Student: The target is a cold-shock protein from Sphingomonas: MANFGKITTFDVAKGAGMIQPEKGGNPLRFERSALKWDRSDDPSADQRLTYDDGKDANGNACAVNVQPT

The starting antibody Fv, numbered sequentially along each chain, is: VH: EVQLQESGPGLVQPSQSLSITCTVSGFSLTKSSIHWVRQSPGKGLEWLGVIDADGDTTYNAAFISRLSISKDNSKSQVFFKMNSLQTNDTAIYFCVRRDGLDVPIVYWGQGTLVTVSA VL: DVLMTQTPLSLPVSLGDQASISCRSSQTYVDPDFPALLEWYLQKPGQSPKLLIYKTSNRASGVPDRFSGSGSGTDFTLKISRVEAADLGVYYCFQRWQLPYTFGGGTKLEIK

Predicted complex (target, then binder):
């Protein structure tokens, strides 16, 4: 099953953002490197995206393989 | 100057559908999201849903079975349709521009009153 | 859904008073790097809501520094240090950290 979420925060200096799962629950952090971005533009506010569940280097839940829908 | 203006029917009979057009100027629908919010005496402000810059929608689950949002970027218009209206759907309906992932840009339309009455 | 409870419902003041408005959420979101996406809006009579505060404590452009927001966890506060006539109206908090986004019930700031 695909995971769908909305991007609502992206901090260029931190190179990180947050995705809100459409299925509910806490927002998930994602790093810039998780963006699988074949487009020439940056994500826009409230953009709907797909992602996979992952874990960061500390074992905390995060979003990976973040893509346009 | 950024403007959003809602245009709706005013009066709707129960069980009928509501259609509202939000016409925008001063920004591009290809770079901003448009949220829909309504305001009623009984329930205050309620968030209904959003259409993003790419045209994808997310709806409040309480409304998803009867709500559809779409847009025409070339006409600078966003379309709101809600089916099966009841008297408790009487409200002022707003379209709201949102942009910016760090510092938000937020503009509300003036709102359009929709009264659902037999 | 995240329930947002505002108190008081009505806040009568004299011009020049300090005002304090509370918003409490039924759920919280905490991240070490990203503040809660909590906003405050003012709706003046006959007008649409206008953004005052975003990300809990940041003033929107053009908002005077006599408005300040604070909070953590489930408890959020908007303070107005010297109420002016232009500040009268209904204040709403709005959470957008969890779908569906939800508003508080409003606090009417009015003259005694």
């Amino acid at each position: 099953m695909a995971n769908f979420g909305k991007i609502t925060t992206f901090d260029v200096a931190k190179g990180a953002g947050m995705i809100q799962p459409e299925k509910g629950g806490n927002p998930l952090r994602f790093e810039r490197s998780a963006l699988k971005w074949d487009r020439s533009d940056d994500p826009s506010a409230d953009q709907r995206l797909t992602y996979d569940d992952g874990k960061d280097a500390n074992g905390n839940a995060c979003a990976v393989n973040v893509q346009p829908t | 100057e950024v403007q959003l203006q809602e245009s709706g029917p005013g009066l709707v009979q129960p069980s009928q559908s509501l259609s509202i057009t939000c016409t925008v100027s001063g920004f591009s629908l290809t770079k901003s999201s448009i949220h829909w919010v309504r305001q009623s005496p009984g329930k205050g402000l309620e968030w209904l849903g959003v259409i993003d810059a790419d045209g994808d929608t997310t709806y409040n689950a309480a409304f998803i079975s009867r709500l559809s949002i779409s847009k025409d970027n070339s006409k600078s218009q966003v379309f709101f349709k809600m089916n099966s209206l009841q008297t408790n759907d009487t409200a002022i309906y707003f379209c709201v521009r949102r942009d910016g992932l760090d510092v938000p840009i937020v503009y509300w339309g003036q709102g359009t009153l929709v009264t659902v009455s037999a | 859904d995240v329930l947002m409870t505002q108190t008081p419902l009505s806040l009568p003041v004299s011009l020049g008073d300090q005002a304090s408005i509370s918003c409490r959420s039924s759920q919280t979101y905490v991240d070490p790097d990203f503040p809660a996406l909590l906003e405050w809006y003012l709706q003046k009579p006959g007008q649409s809501p206008k953004l005052l505060i975003y990300k809990t404590s940041n003033r929107a452009s053009g908002v005077p520094d006599r408005f300040s927001g604070s909070g953590s966890g489930t408890d959020f506060t908007l303070k107005i240090s010297r109420v002016e006539a232009a500040d009268l109206g209904v204040y709403y908090c709005f959470q957008r950290w969890q779908l569906p986004y939800t508003f508080g019930g409003g606090t009417k700031l009015e003259i005694k």

Tutor: Every structure and binding outcome here comes from prediction, not measurement.

Student: Heavy Asp52 rests against target Gln47 and hydrogen-bonds to the backbone of target Arg48. Explain briefly how glutamate in its place changes binding.

Tutor: It sharply erodes predicted binding, and no reliable pose emerges. The charge is unchanged, so the extra methylene probably pushes the carboxylate past its backbone partner. The starting design remains the parent, the one each mutant is built on until something beats it.

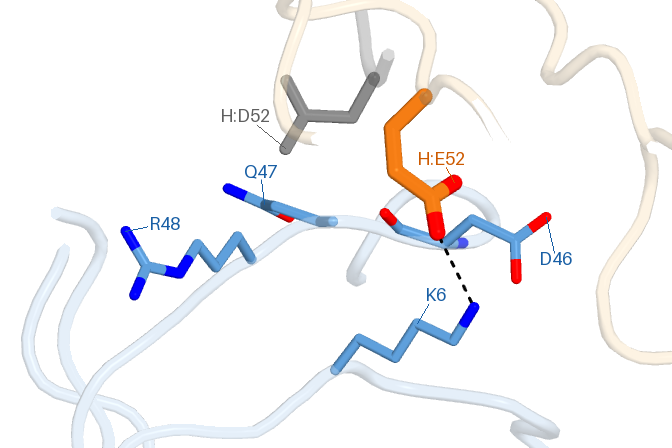
Glutamate in place of heavy Asp52, with the old side chain gray, the new one orange, and target Lys6, Asp46, Gln47 and Arg48 blue. Only one of the repeated predictions is pictured each time, with dashes for its possible hydrogen bonds; the description keeps to bonds found in a majority of the models.

Student: Heavy Ser33 touches and hydrogen-bonds to target Asp46. What does asparagine in its place do to affinity?

Tutor: It lowers predicted affinity greatly, leaving the binding geometry uncertain. An amide can donate hydrogen bonds too, but perhaps not from the position that the serine hydroxyl occupies.

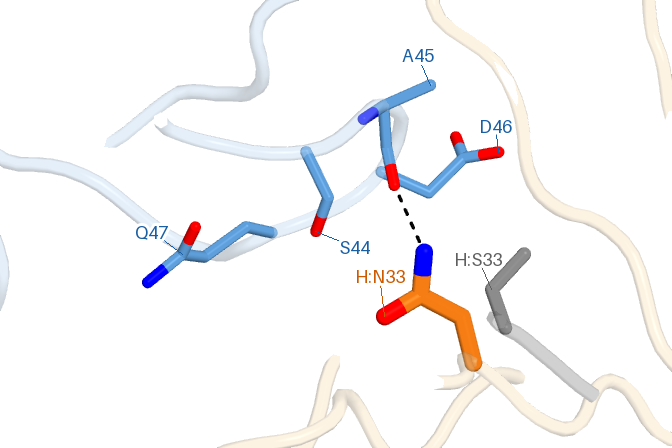
Asparagine in place of heavy Ser33, with target Ser44 through Gln47.

Student: Evaluate proline in place of the same heavy Ser33, the partner of target Asp46: better binder, worse or equivalent?

Tutor: A far worse binder, by prediction. Proline lies against target Ala45 and Asp46 but cannot donate a hydrogen bond. The salt bridge from light Arg96 to target Asp46 also disappears, so that carboxylate is probably left short of polar partners.

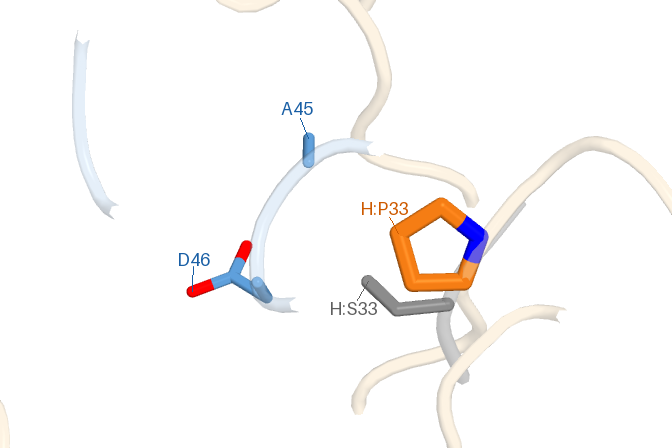
Proline in place of heavy Ser33, with target Ala45 and Asp46.

Student: Heavy Gly100, in CDR-H3, only grazes target Ala45. Would you expect aspartate in its place to destabilise the complex?

Tutor: Yes, severe destabilisation is predicted. The antibody adopts a different pose, with the aspartate against target Gln20. The original arrangement may depend on glycine's small size or backbone freedom.

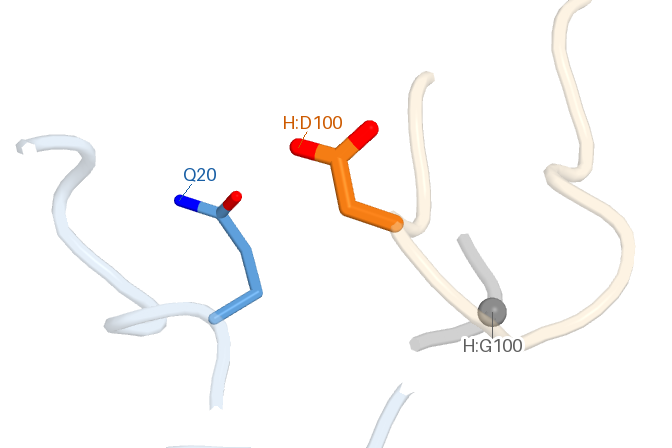
Aspartate in place of heavy Gly100, with target Gln20 and the parent overlaid on the new pose.

Student: Heavy Thr58 contacts target Lys6 and Glu22, hydrogen-bonding to both. Rate lysine in its place.

Tutor: Very harmful to predicted binding. There is no dependable pose to inspect, but a long, positive side chain plausibly gives up both hydrogen bonds and repels target Lys6, whatever attraction Glu22 offers.

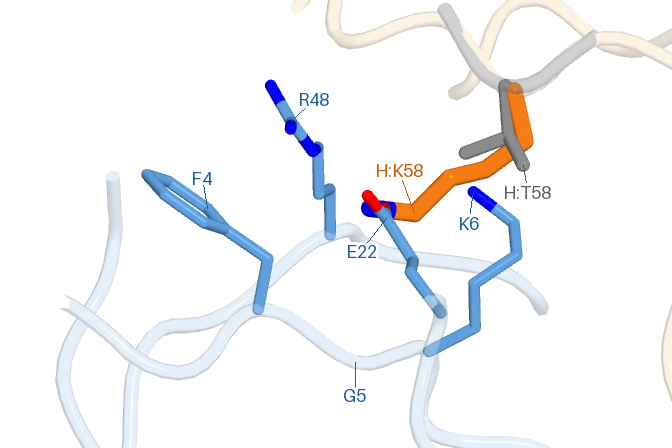
Lysine in place of heavy Thr58, overlaid on the parent's pose, with target Lys6, Glu22 and Arg48.

Student: Heavy Ser33 bonds to target Asp46, while heavy Asp99 just brushes target Ala45. How does binding change with arginine in place of Ser33 and asparagine in place of Asp99?

Tutor: Predicted binding erodes badly, and the antibody cannot be placed with confidence. Both mutations make the binder more positive, and one removes the hydroxyl serving target Asp46, but this mutant alone cannot divide the blame.

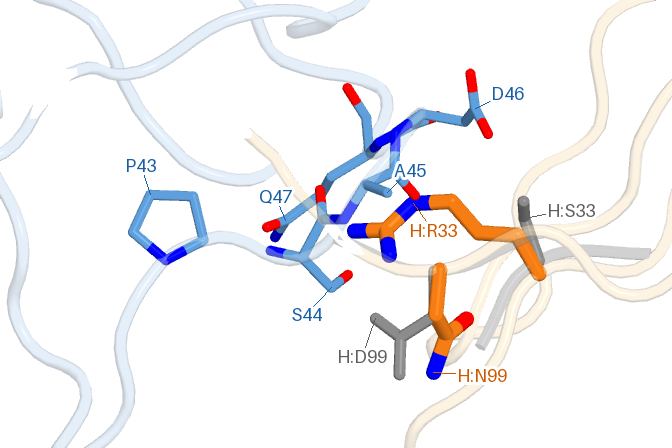
Arginine in place of heavy Ser33 and asparagine in place of heavy Asp99, overlaid on the parent's pose, with target Pro43 through Gln47.

Student: Heavy Leu101 nestles against two target stretches, Ile7 through Phe10 and Pro43 through Ala45. What does glutamate in its place do to affinity?

Tutor: Nothing meaningful; predicted affinity holds steady, and the parent stays. The pose shifts, however. Glutamate meets target Lys6, Thr8 and Gln20, and its backbone bonds to target Asp46, which loses its hydrogen bonds to heavy Ser33 and His35. The new contacts seem to offset the lost ones, so a level outcome can hide a changed interface.

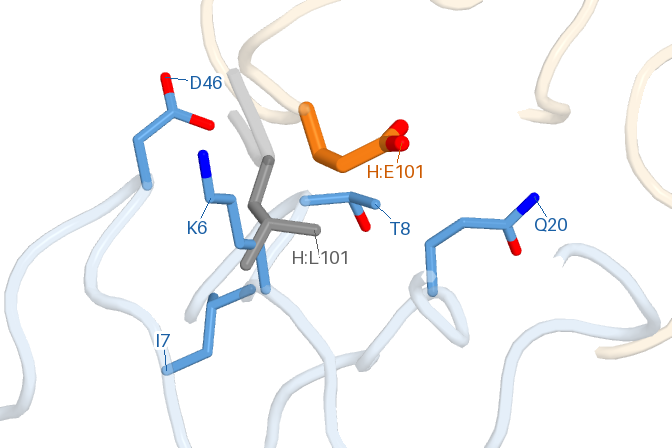
Glutamate in place of heavy Leu101, with target Lys6, Thr8, Gln20 and Asp46 and the parent overlaid on the new pose.

Student: Evaluate alanine in place of heavy Gly100, the residue that skims target Ala45.

Tutor: A much worse predicted binder, with no settled pose. Since a methyl group fails as aspartate does, charge is unlikely to be the whole problem. The loop probably has no room for a side chain here, or needs a bend that glycine makes easily.

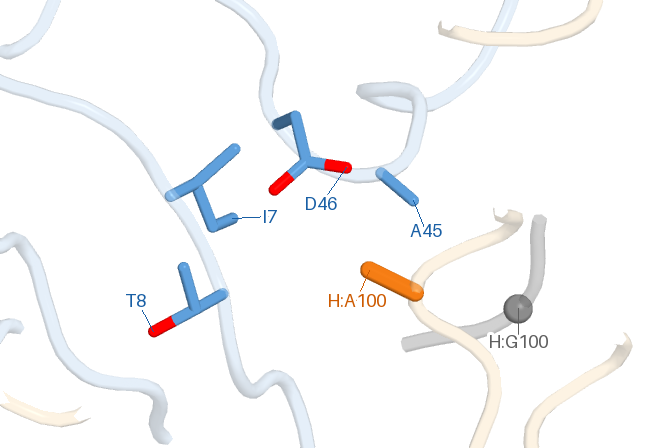
Alanine in place of heavy Gly100, overlaid on the parent's pose, with target Ile7, Thr8, Ala45 and Asp46.

Student: Would arginine in place of heavy Ser33 alone, replacing the hydroxyl that bonds to target Asp46, destabilise the complex?

Tutor: Yes, the modelled complex is less stable. Arginine stretches along target Ser44, Asp46 and Gln47, hydrogen-bonding to Gln47 instead. It does less harm than asparagine or proline, so serine's precise bond probably matters more than size alone. The steeper loss in the double mutant suggests that asparagine at heavy position 99 adds damage there.

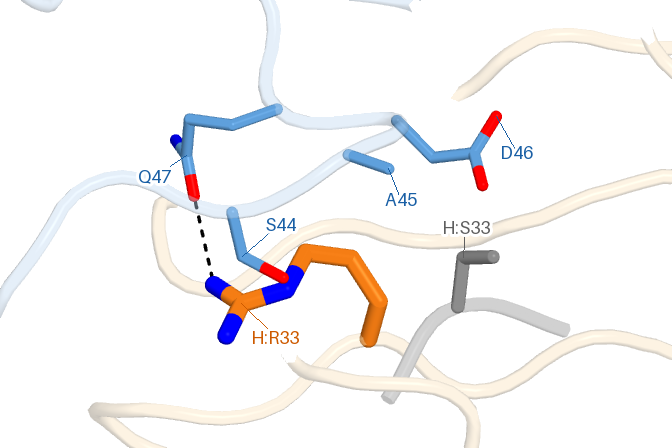
Arginine in place of heavy Ser33, with target Ser44 through Gln47.

Student: Heavy Asp102 makes only glancing contact with target Phe10. Rate valine in its place.

Tutor: Harmful, the prediction says. Valine engages Phe10 no better, while light Tyr29 loses contact with target Met18 and light Asp33 loses its backbone bond to target Lys14. The local contacts do not explain this result.

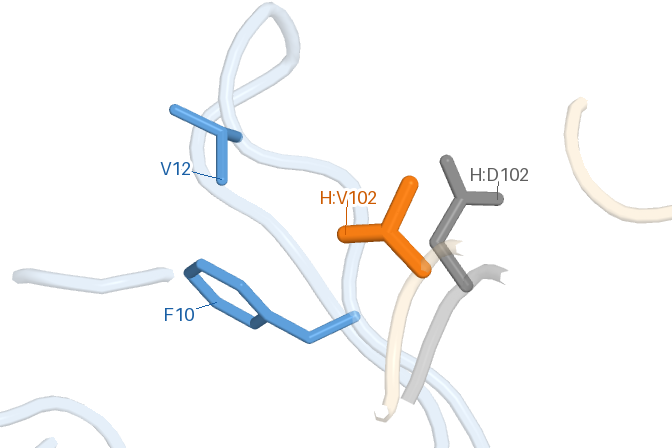
Valine in place of heavy Asp102, with target Phe10 and Val12.

Student: Heavy Asp52 engages target Gln47 and the Arg48 backbone, and heavy Asp99 hardly reaches target Ala45. Explain how serine in place of each changes binding.

Tutor: The pair greatly erodes predicted binding. Heavy Ser52 merely brushes target Asp46, and heavy Ser99 finds no lasting partner. Losing the bond to target Arg48 is a plausible cause, though neither mutation is seen alone.

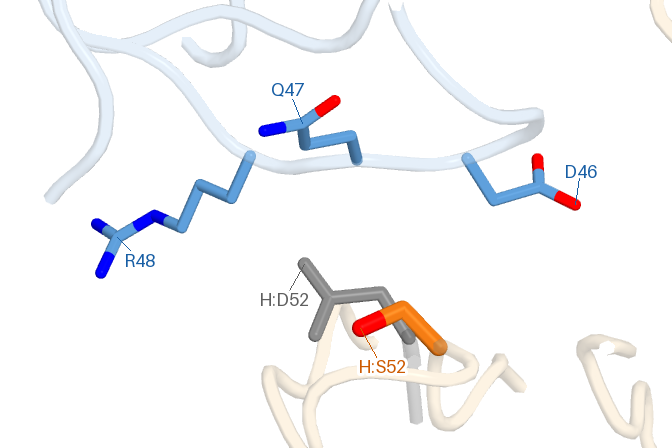
Serine in place of heavy Asp52, with target Asp46, Gln47 and Arg48.

Student: What happens to affinity with proline in place of heavy Leu101, which lies against target Ile7, Phe10, Pro43 and their neighbours?

Tutor: Predicted affinity falls steeply, with no trustworthy pose. Glutamate is tolerated here, so losing leucine's hydrophobic contact is not explanation enough. Proline restricts the backbone and removes its amide hydrogen, which this loop may need.

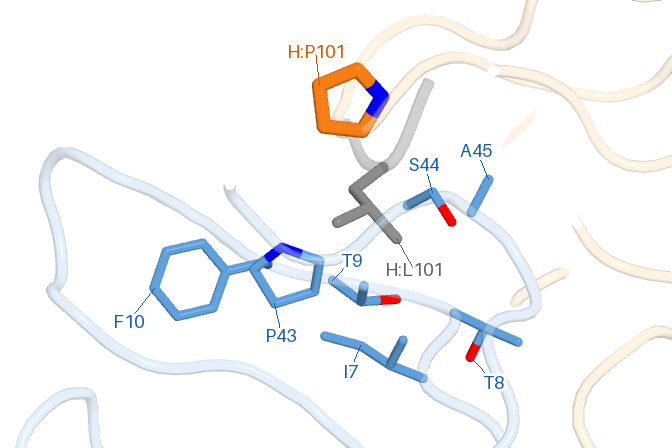
Proline in place of heavy Leu101, overlaid on the parent's pose, with target Ile7 through Phe10 and Pro43 through Ala45.

Student: Light Tyr29, in CDR-L1, leans on target Met18 and Pro27. With aspartate in its place, is the binder better, worse or equivalent?

Tutor: Worse, as modelled. Aspartate keeps no consistent contact with the target, although light Val30 and Asp31 pick up target Asn26 and Met18, respectively. A short, charged group is probably a poor substitute for a ring covering nonpolar side chains.

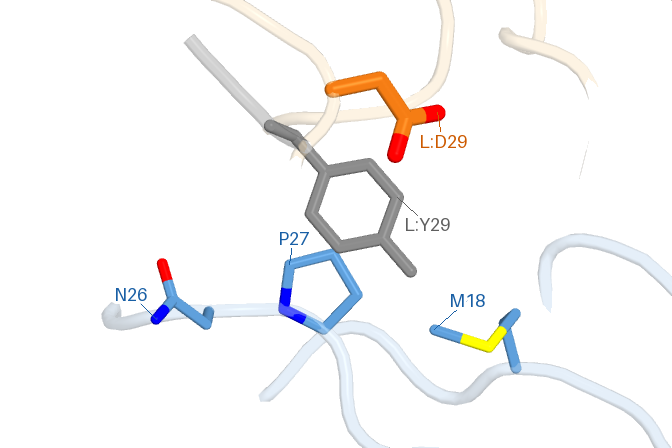
Aspartate in place of light Tyr29, with target Met18, Asn26 and Pro27.

Student: Heavy Asp54 forms a salt bridge with target Arg39 and a hydrogen bond with Gln47; heavy Thr58 bonds to target Lys6 and Glu22. Would tyrosine in place of Asp54, with isoleucine in place of Thr58, destabilise the complex?

Tutor: No, the complex is predicted to be stabilised, and this mutant becomes the parent. Tyrosine rests on target Gln47, and isoleucine on target Lys6, Glu22 and Arg48. Light Tyr101 gains a hydrogen bond to target Lys6, and light Gln98 reaches target Gly25. Covering the hydrocarbon stems of long polar side chains may repay the lost bonds, but neither mutation can be credited separately.

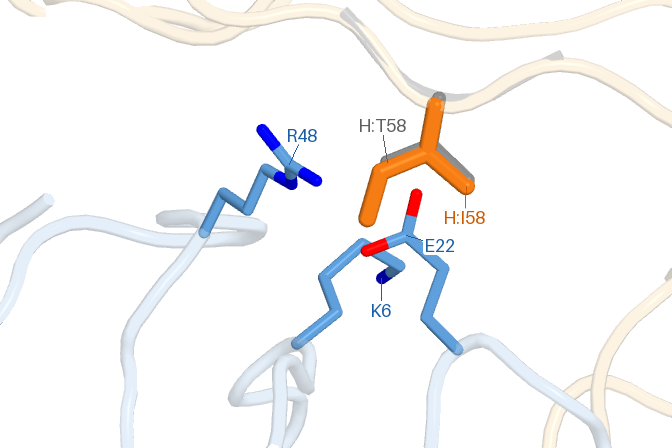
Isoleucine in place of heavy Thr58, with target Lys6, Glu22 and Arg48.

Student: Light Tyr101 now touches and hydrogen-bonds to target Lys6 and Gln20. Rate phenylalanine in its place.

Tutor: Harmful to predicted binding, so the parent is kept. The ring still meets target Lys6, but both hydrogen bonds and its contact with Gln20 vanish. Only the hydroxyl is removed, which suggests that this site wants a polar tip.

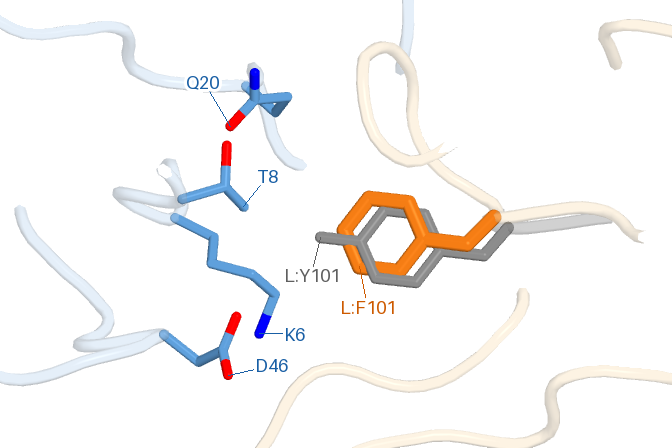
Phenylalanine in place of light Tyr101, with target Lys6, Thr8, Gln20 and Asp46.

Student: Explain how binding changes with glutamine in place of that same light Tyr101, the partner of target Lys6 and Gln20.

Tutor: It boosts predicted binding and is carried into the parent. Glutamine itself only grazes those two residues, but heavy His35 now presses against target Asp46, light Trp97 against target Pro27, and light Leu99 against target Gln20. A slimmer side chain that remains polar may let its neighbours settle closer.

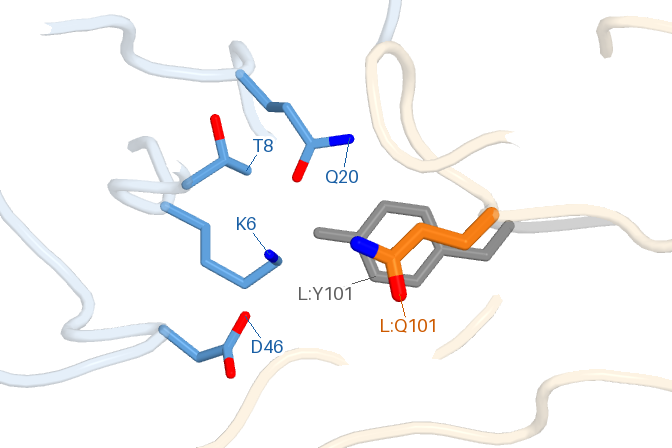
Glutamine in place of light Tyr101, with target Lys6, Thr8, Gln20 and Asp46.

Student: In this parent, light Leu99 sits against target Lys6 and Gln20. What does asparagine in its place do to affinity?

Tutor: It raises predicted affinity, giving a new parent. Asparagine contacts target Gln20 and Glu22 and hydrogen-bonds to the Glu22 backbone, while light Tyr29 adds contact with target Asn26. The amide probably suits this polar edge by supplying a bond that leucine's side chain cannot.

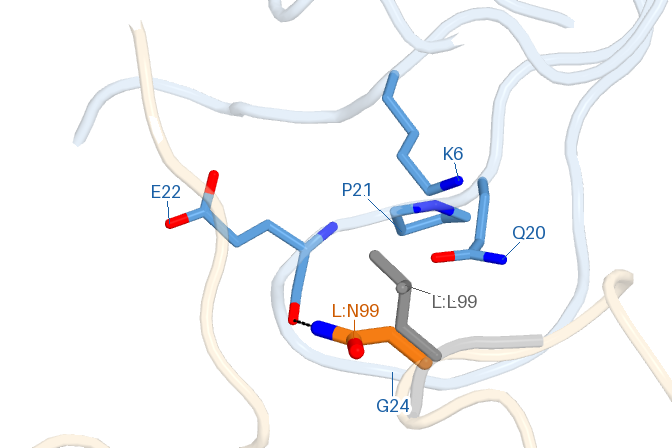
Asparagine in place of light Leu99, with target Lys6, Gln20 and Glu22.

Student: Light Phe34 covers target Thr9, Asp11, Ala16, Gly17, Met18 and Arg29. Evaluate asparagine in its place.

Tutor: A far worse binder is predicted, without a credible pose, so phenylalanine stays. Target Ala16 and Gly17 likely offer a low, open surface that a broad ring can cover and a small amide cannot.

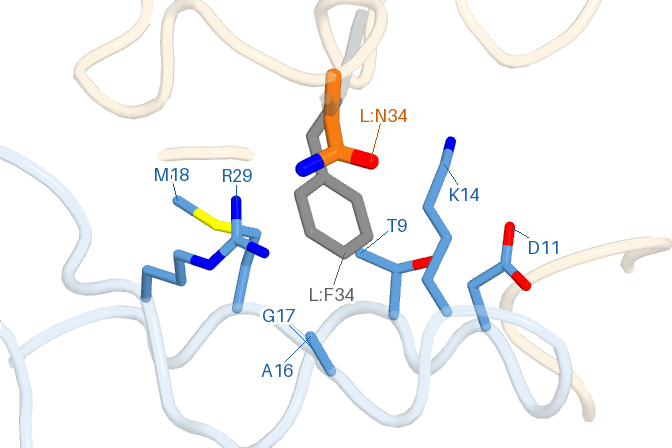
Asparagine in place of light Phe34, overlaid on the parent's pose, with target Thr9, Asp11, Ala16, Gly17, Met18 and Arg29.

Student: Which design comes out best overall?

Tutor: The one with tyrosine in place of heavy Asp54, isoleucine in place of heavy Thr58, asparagine in place of light Leu99 and glutamine in place of light Tyr101. It is predicted to bind far better than the start, through a confidently modelled interface where light Gln101 now hydrogen-bonds to target Lys6 and Gln20.

Its sequence is: VH: EVQLQESGPGLVQPSQSLSITCTVSGFSLTKSSIHWVRQSPGKGLEWLGVIDAYGDTIYNAAFISRLSISKDNSKSQVFFKMNSLQTNDTAIYFCVRRDGLDVPIVYWGQGTLVTVSA VL: DVLMTQTPLSLPVSLGDQASISCRSSQTYVDPDFPALLEWYLQKPGQSPKLLIYKTSNRASGVPDRFSGSGSGTDFTLKISRVEAADLGVYYCFQRWQNPQTFGGGTKLEIK

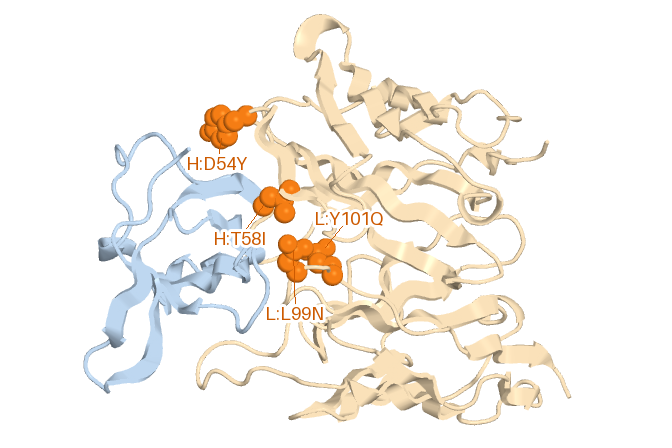
The whole final complex, with the target pale blue, the binder pale orange and side chains that differ from the start as orange spheres.

Student: So what does this target want from a binder?

Tutor: The predictions favor precisely placed polar groups around target Asp46 through Arg48: heavy Ser33, heavy His35 and light Arg96 at the Asp46 carboxylate, and a short aspartate at heavy 52 for the Arg48 backbone. They favor aromatic rings at light 29 and 34, over the surface around target Met18. In CDR-H3 they favor heavy Gly100 and Asp102, despite their scant contact, flanking a Leu101 that spans two target stretches but can give way to glutamate in a shifted pose.

Near target Lys6, Gln20 and Glu22, they favor neutral amides at light 99 and 101. Heavy Tyr54 and Ile58 are favored as a pair, lying across long polar target side chains.

They argue against replacing heavy Ser33, lengthening heavy Asp52, putting lysine at heavy 58, adding a side chain at heavy 100 or placing proline at heavy 101. On the light chain, they disfavor small polar substitutes for the two CDR-L1 rings and a wholly nonpolar ring at position 101.